# Design review: a nanobody against an archaeal methyltransferase DNA-binding domain

The target was an archaeal protein containing a methylated-DNA-[protein]-cysteine S-methyltransferase DNA-binding domain, and the binder was a 115-residue nanobody.

Target sequence: MYKITTEDERKLAKLGAYQQAILRLLAEVPKGKVTTYGDLAKELSKRDTNWSPFASRAVGTTMRNNPCGPQIPCHRVIKSDGTVGNFRGGAKGAVEEKIAMLKDEGVTVRRGKIDLMDFRHKFKK

Starting nanobody: QLQLVESGGGLVQAGGSMRLSCAASRNIANYYMGWHRQAPGKQRELVAKIEGGSPGYADSVKGRFTISRDNTKNTVYLQMNSLKVEDTAVYYCAALSETSDSVYWGQGTQVTVSS

Folding the sequences together gives this model.
Amino acid sequence: MYKITTEDERKLAKLGAYQQAILRLLAEVPKGKVTTYGDLAKELSKRDTNWSPFASRAVGTTMRNNPCGPQIPCHRVIKSDGTVGNFRGGAKGAVEEKIAMLKDEGVTVRRGKIDLMDFRHKFKK
Amino acid sequence: QLQLVESGGGLVQAGGSMRLSCAASRNIANYYMGWHRQAPGKQRELVAKIEGGSPGYADSVKGRFTISRDNTKNTVYLQMNSLKVEDTAVYYCAALSETSDSVYWGQGTQVTVSS
Repeated sequence: MYKITTEDERKLAKLGAYQQAILRLLAEVPKGKVTTYGDLAKELSKRDTNWSPFASRAVGTTMRNNPCGPQIPCHRVIKSDGTVGNFRGGAKGAVEEKIAMLKDEGVTVRRGKIDLMDFRHKFKK
Repeated sequence: QLQLVESGGGLVQAGGSMRLSCAASRNIANYYMGWHRQAPGKQRELVAKIEGGSPGYADSVKGRFTISRDNTKNTVYLQMNSLKVEDTAVYYCAALSETSDSVYWGQGTQVTVSS
């Protein structure tokens, strides 16, 4: 689990409440694990009934605009079908960079897919 | 491929009640269901959700609104009591697949609360 620093707090404070909540939750996902856009939305909804579990699109926007990357690990967020998905707004070479970062962390990526049975992070209650 | 159709919206006086319905085109037992609303010039916001049989509510509607589901009719309801002018919005039904994270939205029904 990444521990949010004072500098991170300064950057987060410029974001809306939902974006801050998403990025703080994402900091809990350790090296060698992944999460999904849907899992982040659902977990926030479990922790605060005001947050919508249907808001995975807003999670995606938050990942694209992450001011604390890669320390708050937006590269560990993938699609629910196990595909890696976009990175850095779809910039050229960005998906390959995301895959390389995941492999360096011990995540198995085969043909752009990750076996969620093996690598999906389970959030604590 | 899940289709959702809202009904029951309309004009109601403040303090009144209204019940919205959301008919699904197939079995909804394996879906999280919810209601969202969007007032003019505002972002769409969660109103109520039901995960299996466990309901949840936004703070702005707690104690006034009740979500329920009837899986035998593939229908979700929103009972709205003690309505306020601030509740005026287009109300959207939503379904989230528990297995695929796919989200489906209805086209919405207008609720207008007049003083």

The site combined helical residues, including Lys42, Ser45 and Lys46, with a loop running through Thr49 to Phe54 and another carrying Ser80. Target Pro53 and Phe54 offered a hydrophobic patch in otherwise polar surroundings.

All structures were modelled, so every effect on binding is a prediction and not a measurement. Numbering runs sequentially along each chain, with no antibody scheme. Each candidate was compared with its parent, the best design at that point.

## Tyr32→Trp / Val103→Pro

Binder Tyr32 in CDR1 lay against target Lys42 and Phe54, and Val103 in CDR3 also touched Phe54. The double swap ranked better and became the parent.

Trp32 kept the tyrosine's contacts and reached target Lys46 and Pro53, while Pro103 stayed on Phe54. Binder Ser97 and Asp101 gained backbone hydrogen bonds to target Lys42 and Ser56 respectively, and binder Glu98 formed a salt bridge with Lys42, though Leu96 left Pro53. A broader ring and a stiffer CDR3 may both have helped, but this candidate could not separate them.

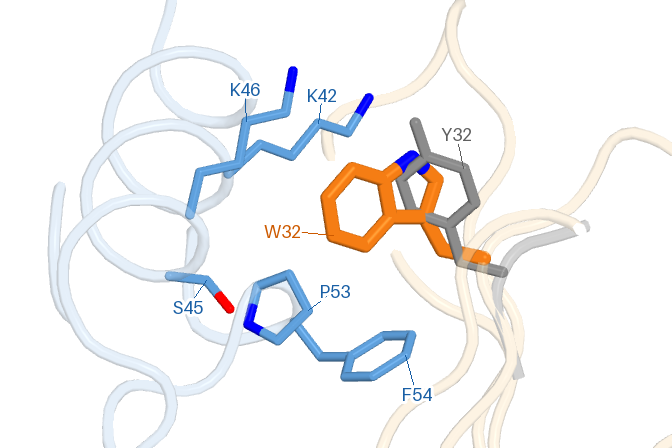
Tyr32→Trp beside target Lys42, Lys46, Pro53 and Phe54, with the old side chain gray, the new one orange and target residues blue. Dashes in these pictures mark polar contacts in a single prediction; the text goes by what most predictions agree on, which may be fewer bonds.

## Leu96→Val

Leu96 in CDR3 rested on target Lys42 and Phe54. With valine, the modelled interaction got stronger, and the swap was kept.

Val96 held both contacts. Binder Ser100 and Asp101 gained backbone hydrogen bonds to target Lys42 and Ser80 respectively, while the Glu98 salt bridge disappeared. The shorter side chain probably let the loop settle closer.

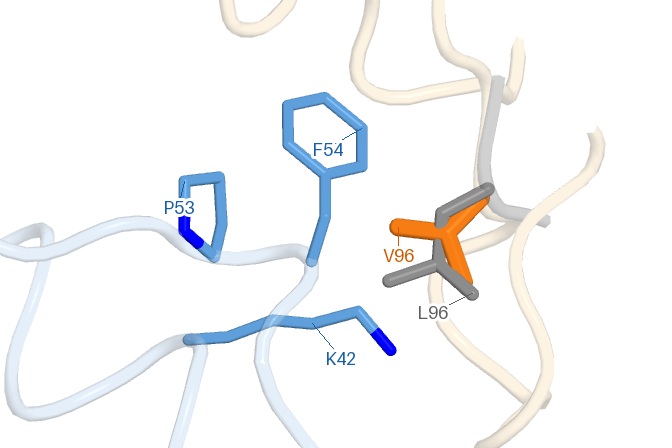
Leu96→Val with target Lys42, Pro53 and Phe54.

## Thr99→Tyr

Thr99 in CDR3 only grazed target Lys42, Ser80 and Arg120. This candidate ranked about level with the parent, which stayed. Tyrosine brushed the same residues just as lightly, so its ring apparently found nothing to settle against.

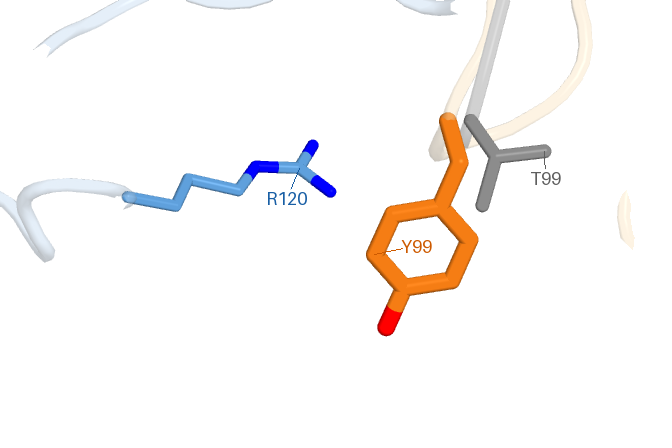
Thr99→Tyr near target Arg120.

## Ser100→Thr

Ser100 in CDR3 hydrogen-bonded to target Lys42 through its backbone. Threonine came out behind in the prediction and was dropped. Its own bond survived, but one from the backbone of binder Glu98 to Lys42 was lost, suggesting that the added branch disturbed the loop.

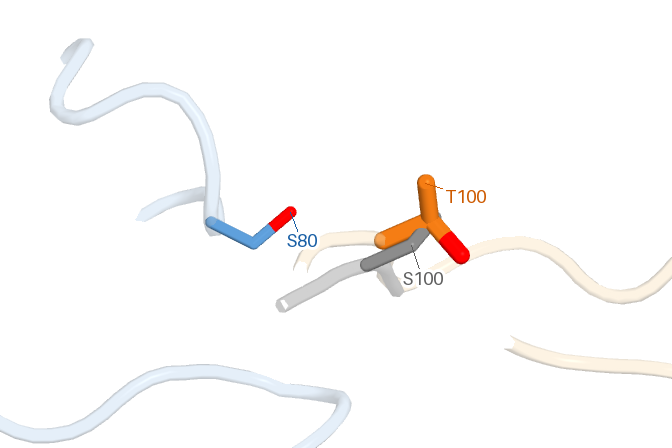
Ser100→Thr near target Ser80.

## Ala95→Leu / Ser100→Arg

In CDR3, Ala95 made glancing contact with target Phe54, and Ser100 had its backbone bond to Lys42. The pair ranked far worse and was discarded.

No reliable pose emerged, leaving no contacts to explain the result. Either larger side chain could have crowded the loop.

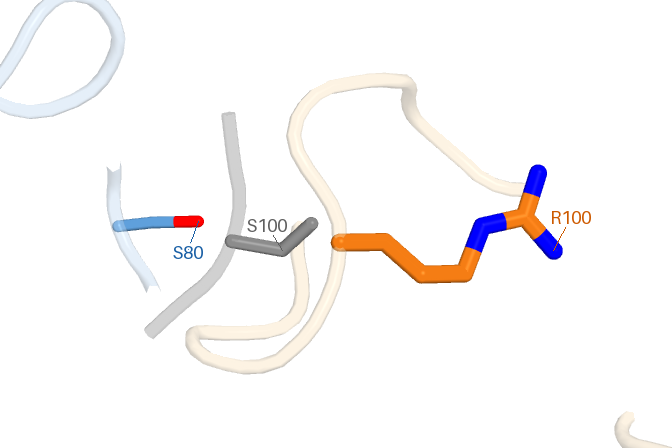
Ser100→Arg near target Ser80.

## Lys49→Asn / Asp101→Tyr

Binder Lys49 in CDR2 hydrogen-bonded to the backbone and side chain of target Ser45 and leaned on Thr49 and Pro53. Asp101 in CDR3 hydrogen-bonded to target Gly38, Ser56 and Ser80 and lay against Lys79. This candidate fell far behind in the prediction, and the parent stood.

The nanobody could not be placed with confidence. Asparagine may have been too short to reach Ser45, and tyrosine too bulky for the aspartate's polar niche, but their effects were not separable.

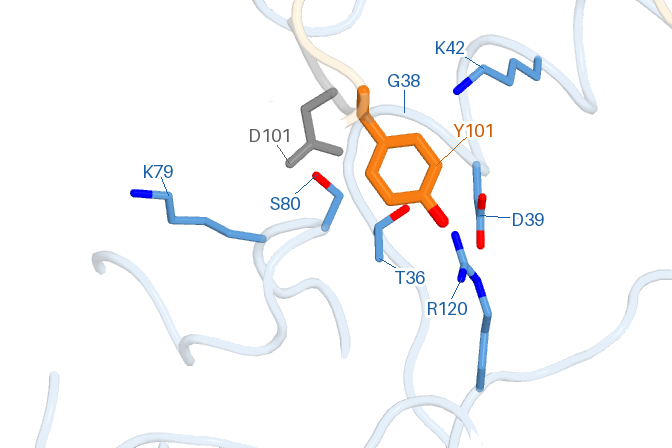
Asp101→Tyr laid onto the parent's pose, among target Gly38, Asp39, Lys42, Lys79 and Ser80.

## Trp32→Asp

Trp32 in CDR1 covered target Lys42, Lys46, Pro53 and Phe54. The modelled interaction got weaker with aspartate, so tryptophan stayed.

Asp32 scarcely reached Lys42 and Phe54. Binder Lys49 left Pro53 and gained bonds to the backbones of target Asp48, Thr49 and Trp51, while binder Tyr57 and Asp59 lost hydrogen bonds to Thr49 and Asn50 respectively. Covering this surface seemed to matter more than offering its lysines an opposite charge.

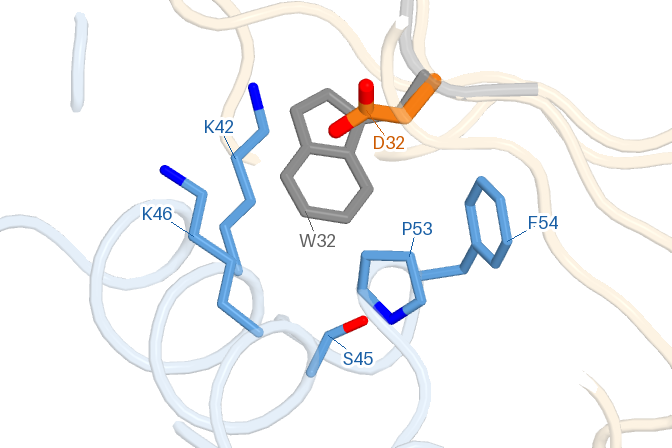
Trp32→Asp with target Lys42, Lys46, Pro53 and Phe54.

## Ser97→Asn / Asp101→Gly

Within CDR3, Ser97 made a backbone bond to target Lys42, and Asp101 tied together target Gly38, Ser56 and Ser80. The candidate ranked far worse and was set aside.

It had no dependable pose. Glycine removed the carboxylate and probably loosened the loop, which would fit the earlier loss involving Asp101, although a second swap clouded both cases.

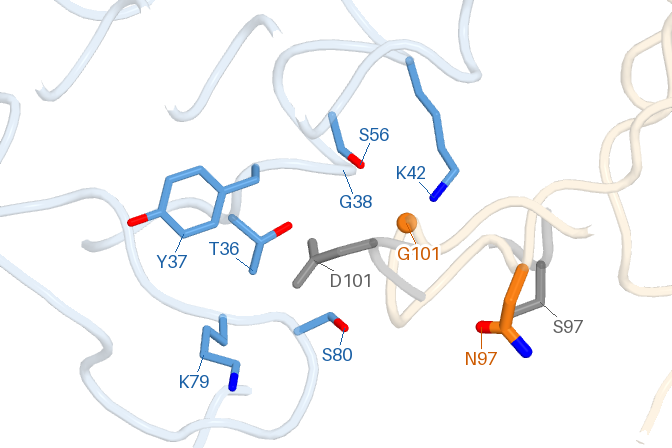
Ser97→Asn / Asp101→Gly laid onto the parent's pose, with target Gly38, Lys42, Ser56 and Ser80.

## Tyr57→Asp / Ala58→Asn

In CDR2, the backbone of Tyr57 bonded to target Thr49, and Ala58 lightly touched Thr49 and Asn50. The prediction was essentially unchanged, and neither swap was kept. Asp57 lost the Thr49 bond while Asn58 gained one to Asn50, plausibly an even trade.

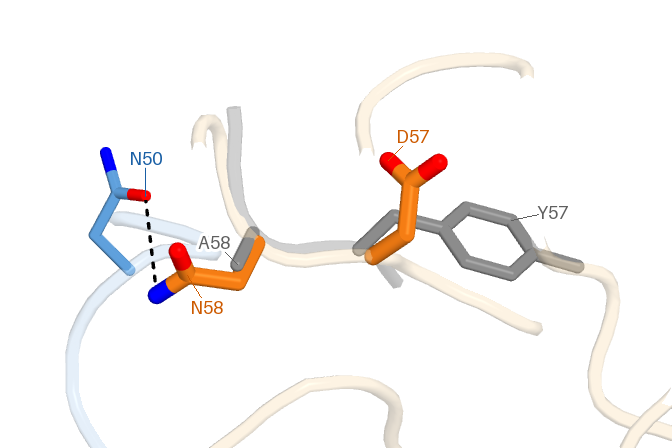
Tyr57→Asp / Ala58→Asn beside target Asn50.

## Pro103→Ile

Pro103 in CDR3 sat against target Phe54. Isoleucine ranked worse and was not adopted.

Ile103 still met Phe54, and framework Leu46 gained contact with target Pro53 and Phe54, but binder Asp101 lost a hydrogen bond to Ser80. Proline's constrained backbone may have helped position that part of CDR3.

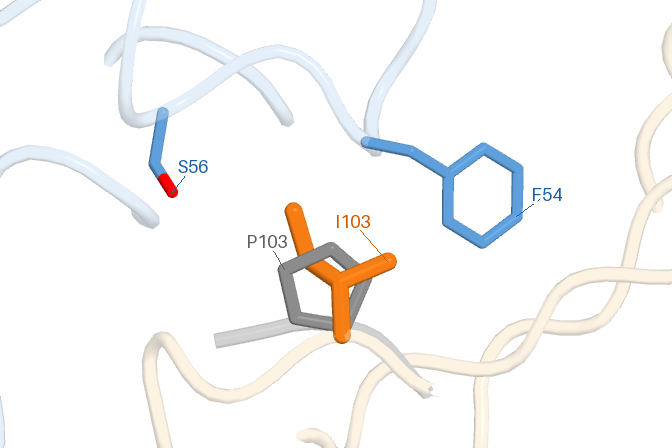
Pro103→Ile with target Phe54 and Ser56.

## Lys49→Leu

Here binder Lys49, bonded to target Ser45 and touching Thr49 and Pro53, was replaced alone. The candidate came out far behind in the prediction, so lysine remained.

No trustworthy pose was found. Leucine's side chain cannot donate hydrogen bonds, so this position likely needed a long, polar donor to reach Ser45.

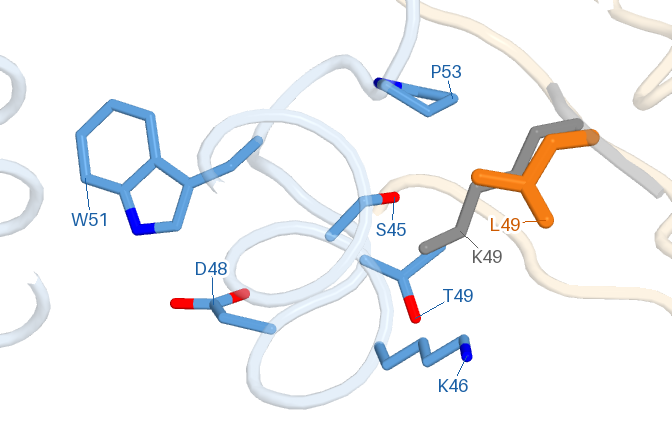
Lys49→Leu among target Ser45, Thr49, Trp51 and Pro53.

## Ser97→Gly / Thr99→Asn

Ser97 in CDR3 held target Lys42 through its backbone, while Thr99 skimmed Lys42, Ser80 and Arg120. Together the swaps came out ahead in the prediction and were carried forward.

Gly97 kept the backbone bond, and Asn99 formed a hydrogen bond to target Arg120, which neither threonine nor tyrosine had done. The gain could have come from that amide, from glycine's backbone freedom, or from both.

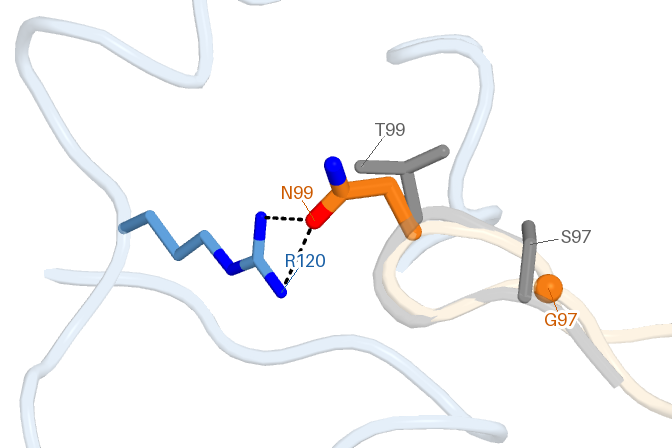
Ser97→Gly / Thr99→Asn with target Arg120.

## Pro103→Val

This swap returned binder Pro103, which rested on target Phe54, to its starting identity. It ranked far worse, and proline was retained.

The complex could not be modelled reliably. Valine had touched Phe54 in the starting design, so the altered CDR3 may have come to depend on proline's rigidity, consistent with the isoleucine result.

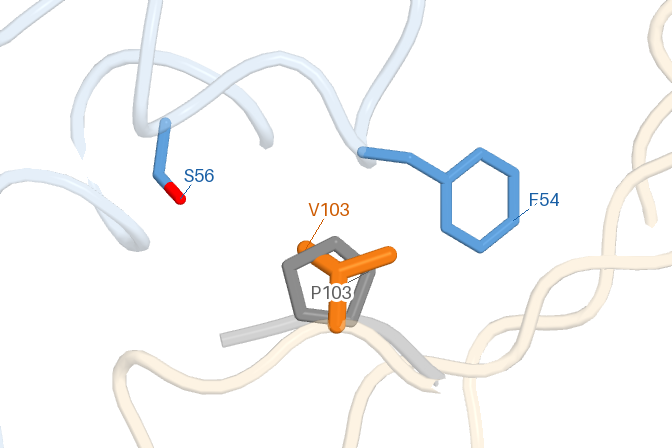
Pro103→Val laid onto the parent's pose, beside target Phe54 and Ser56.

## Glu98→Arg

Glu98 in CDR3 bonded to target Lys42 through its backbone. Reversing the charge left the ranking about the same, and the parent was kept. Arg98 made the same bond, suggesting that the main chain did the work here.

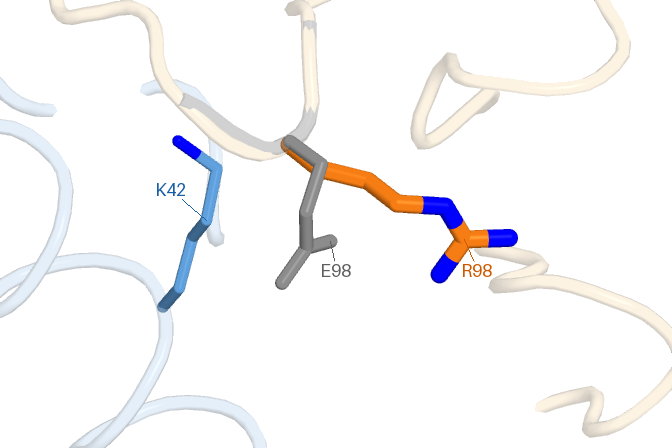
Glu98→Arg beside target Lys42.

## Lys49→Arg

Lys49 in CDR2 still bonded to target Ser45 and lay along Thr49 and Pro53. The modelled interaction got stronger with arginine, and this candidate became the parent.

Arg49 preserved the Ser45 bonds and the Pro53 contact, and touched target Phe54 in place of Thr49. Its flat guanidinium group probably extended the packing while supplying the reach and hydrogen bonding that leucine lacked.

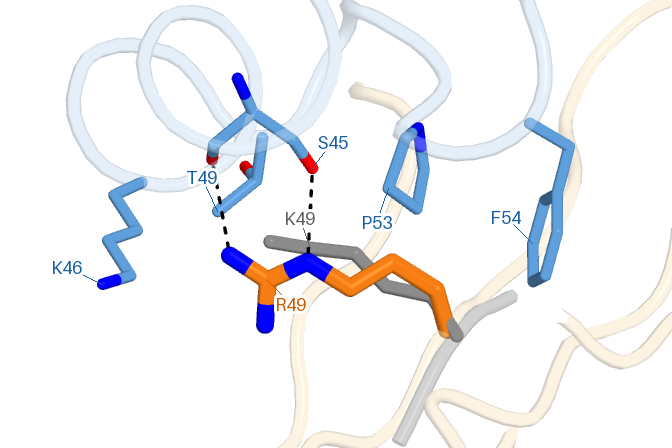
Lys49→Arg with target Ser45, Thr49, Pro53 and Phe54.

## Pro103→Val alongside Arg49

Binder Pro103, still against target Phe54, was changed to valine in the parent carrying Arg49. It again fell far behind in the prediction and was dropped. No convincing pose emerged, so arginine apparently could not compensate for losing the proline.

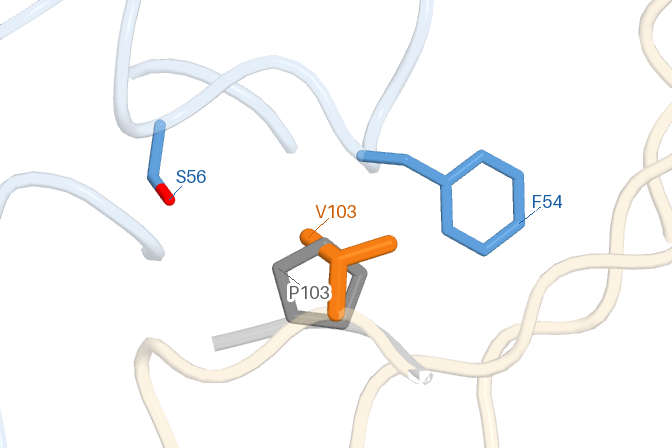
Pro103→Val overlaid on the parent's pose, with target Phe54 and Ser56.

## The resulting design and what the target wants

The best design carried Tyr32→Trp / Lys49→Arg / Leu96→Val / Ser97→Gly / Thr99→Asn / Val103→Pro. It ranked far better than the start, and its interface was predicted with confidence.

Final nanobody: QLQLVESGGGLVQAGGSMRLSCAASRNIANYWMGWHRQAPGKQRELVARIEGGSPGYADSVKGRFTISRDNTKNTVYLQMNSLKVEDTAVYYCAAVGENSDSPYWGQGTQVTVSS

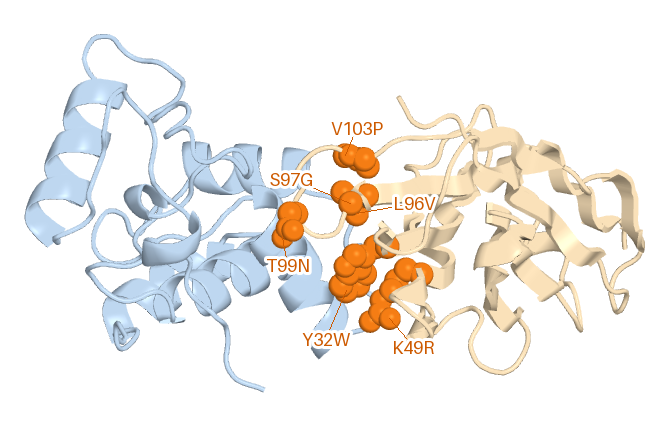
The final complex, with the target pale blue, the binder pale orange and side chains that differ from the start as orange spheres.

The predictions favored enclosing target Phe54 with binder His36, Arg49, Ala94, Val96, Pro103 and Trp105, while a broad aromatic at binder position 32 covered target Lys42, Lys46 and Pro53. At binder position 49 they favored a long, positive hydrogen-bond donor for target Ser45, with arginine ahead of lysine.

In CDR3, they favored compact valine at 96, proline at 103, and glycine at 97 paired with asparagine at 99, in a loop whose backbone bonded to target Lys42. Keeping binder Asp101 against target Gly38, Ser56 and Ser80 also appeared important, though it was never changed alone. Binder positions 57, 58 and 98 tolerated the swaps tried.

The predictions argued against aspartate at binder position 32, leucine at 49, residues larger than serine at 100, and branched hydrophobic replacements for Pro103.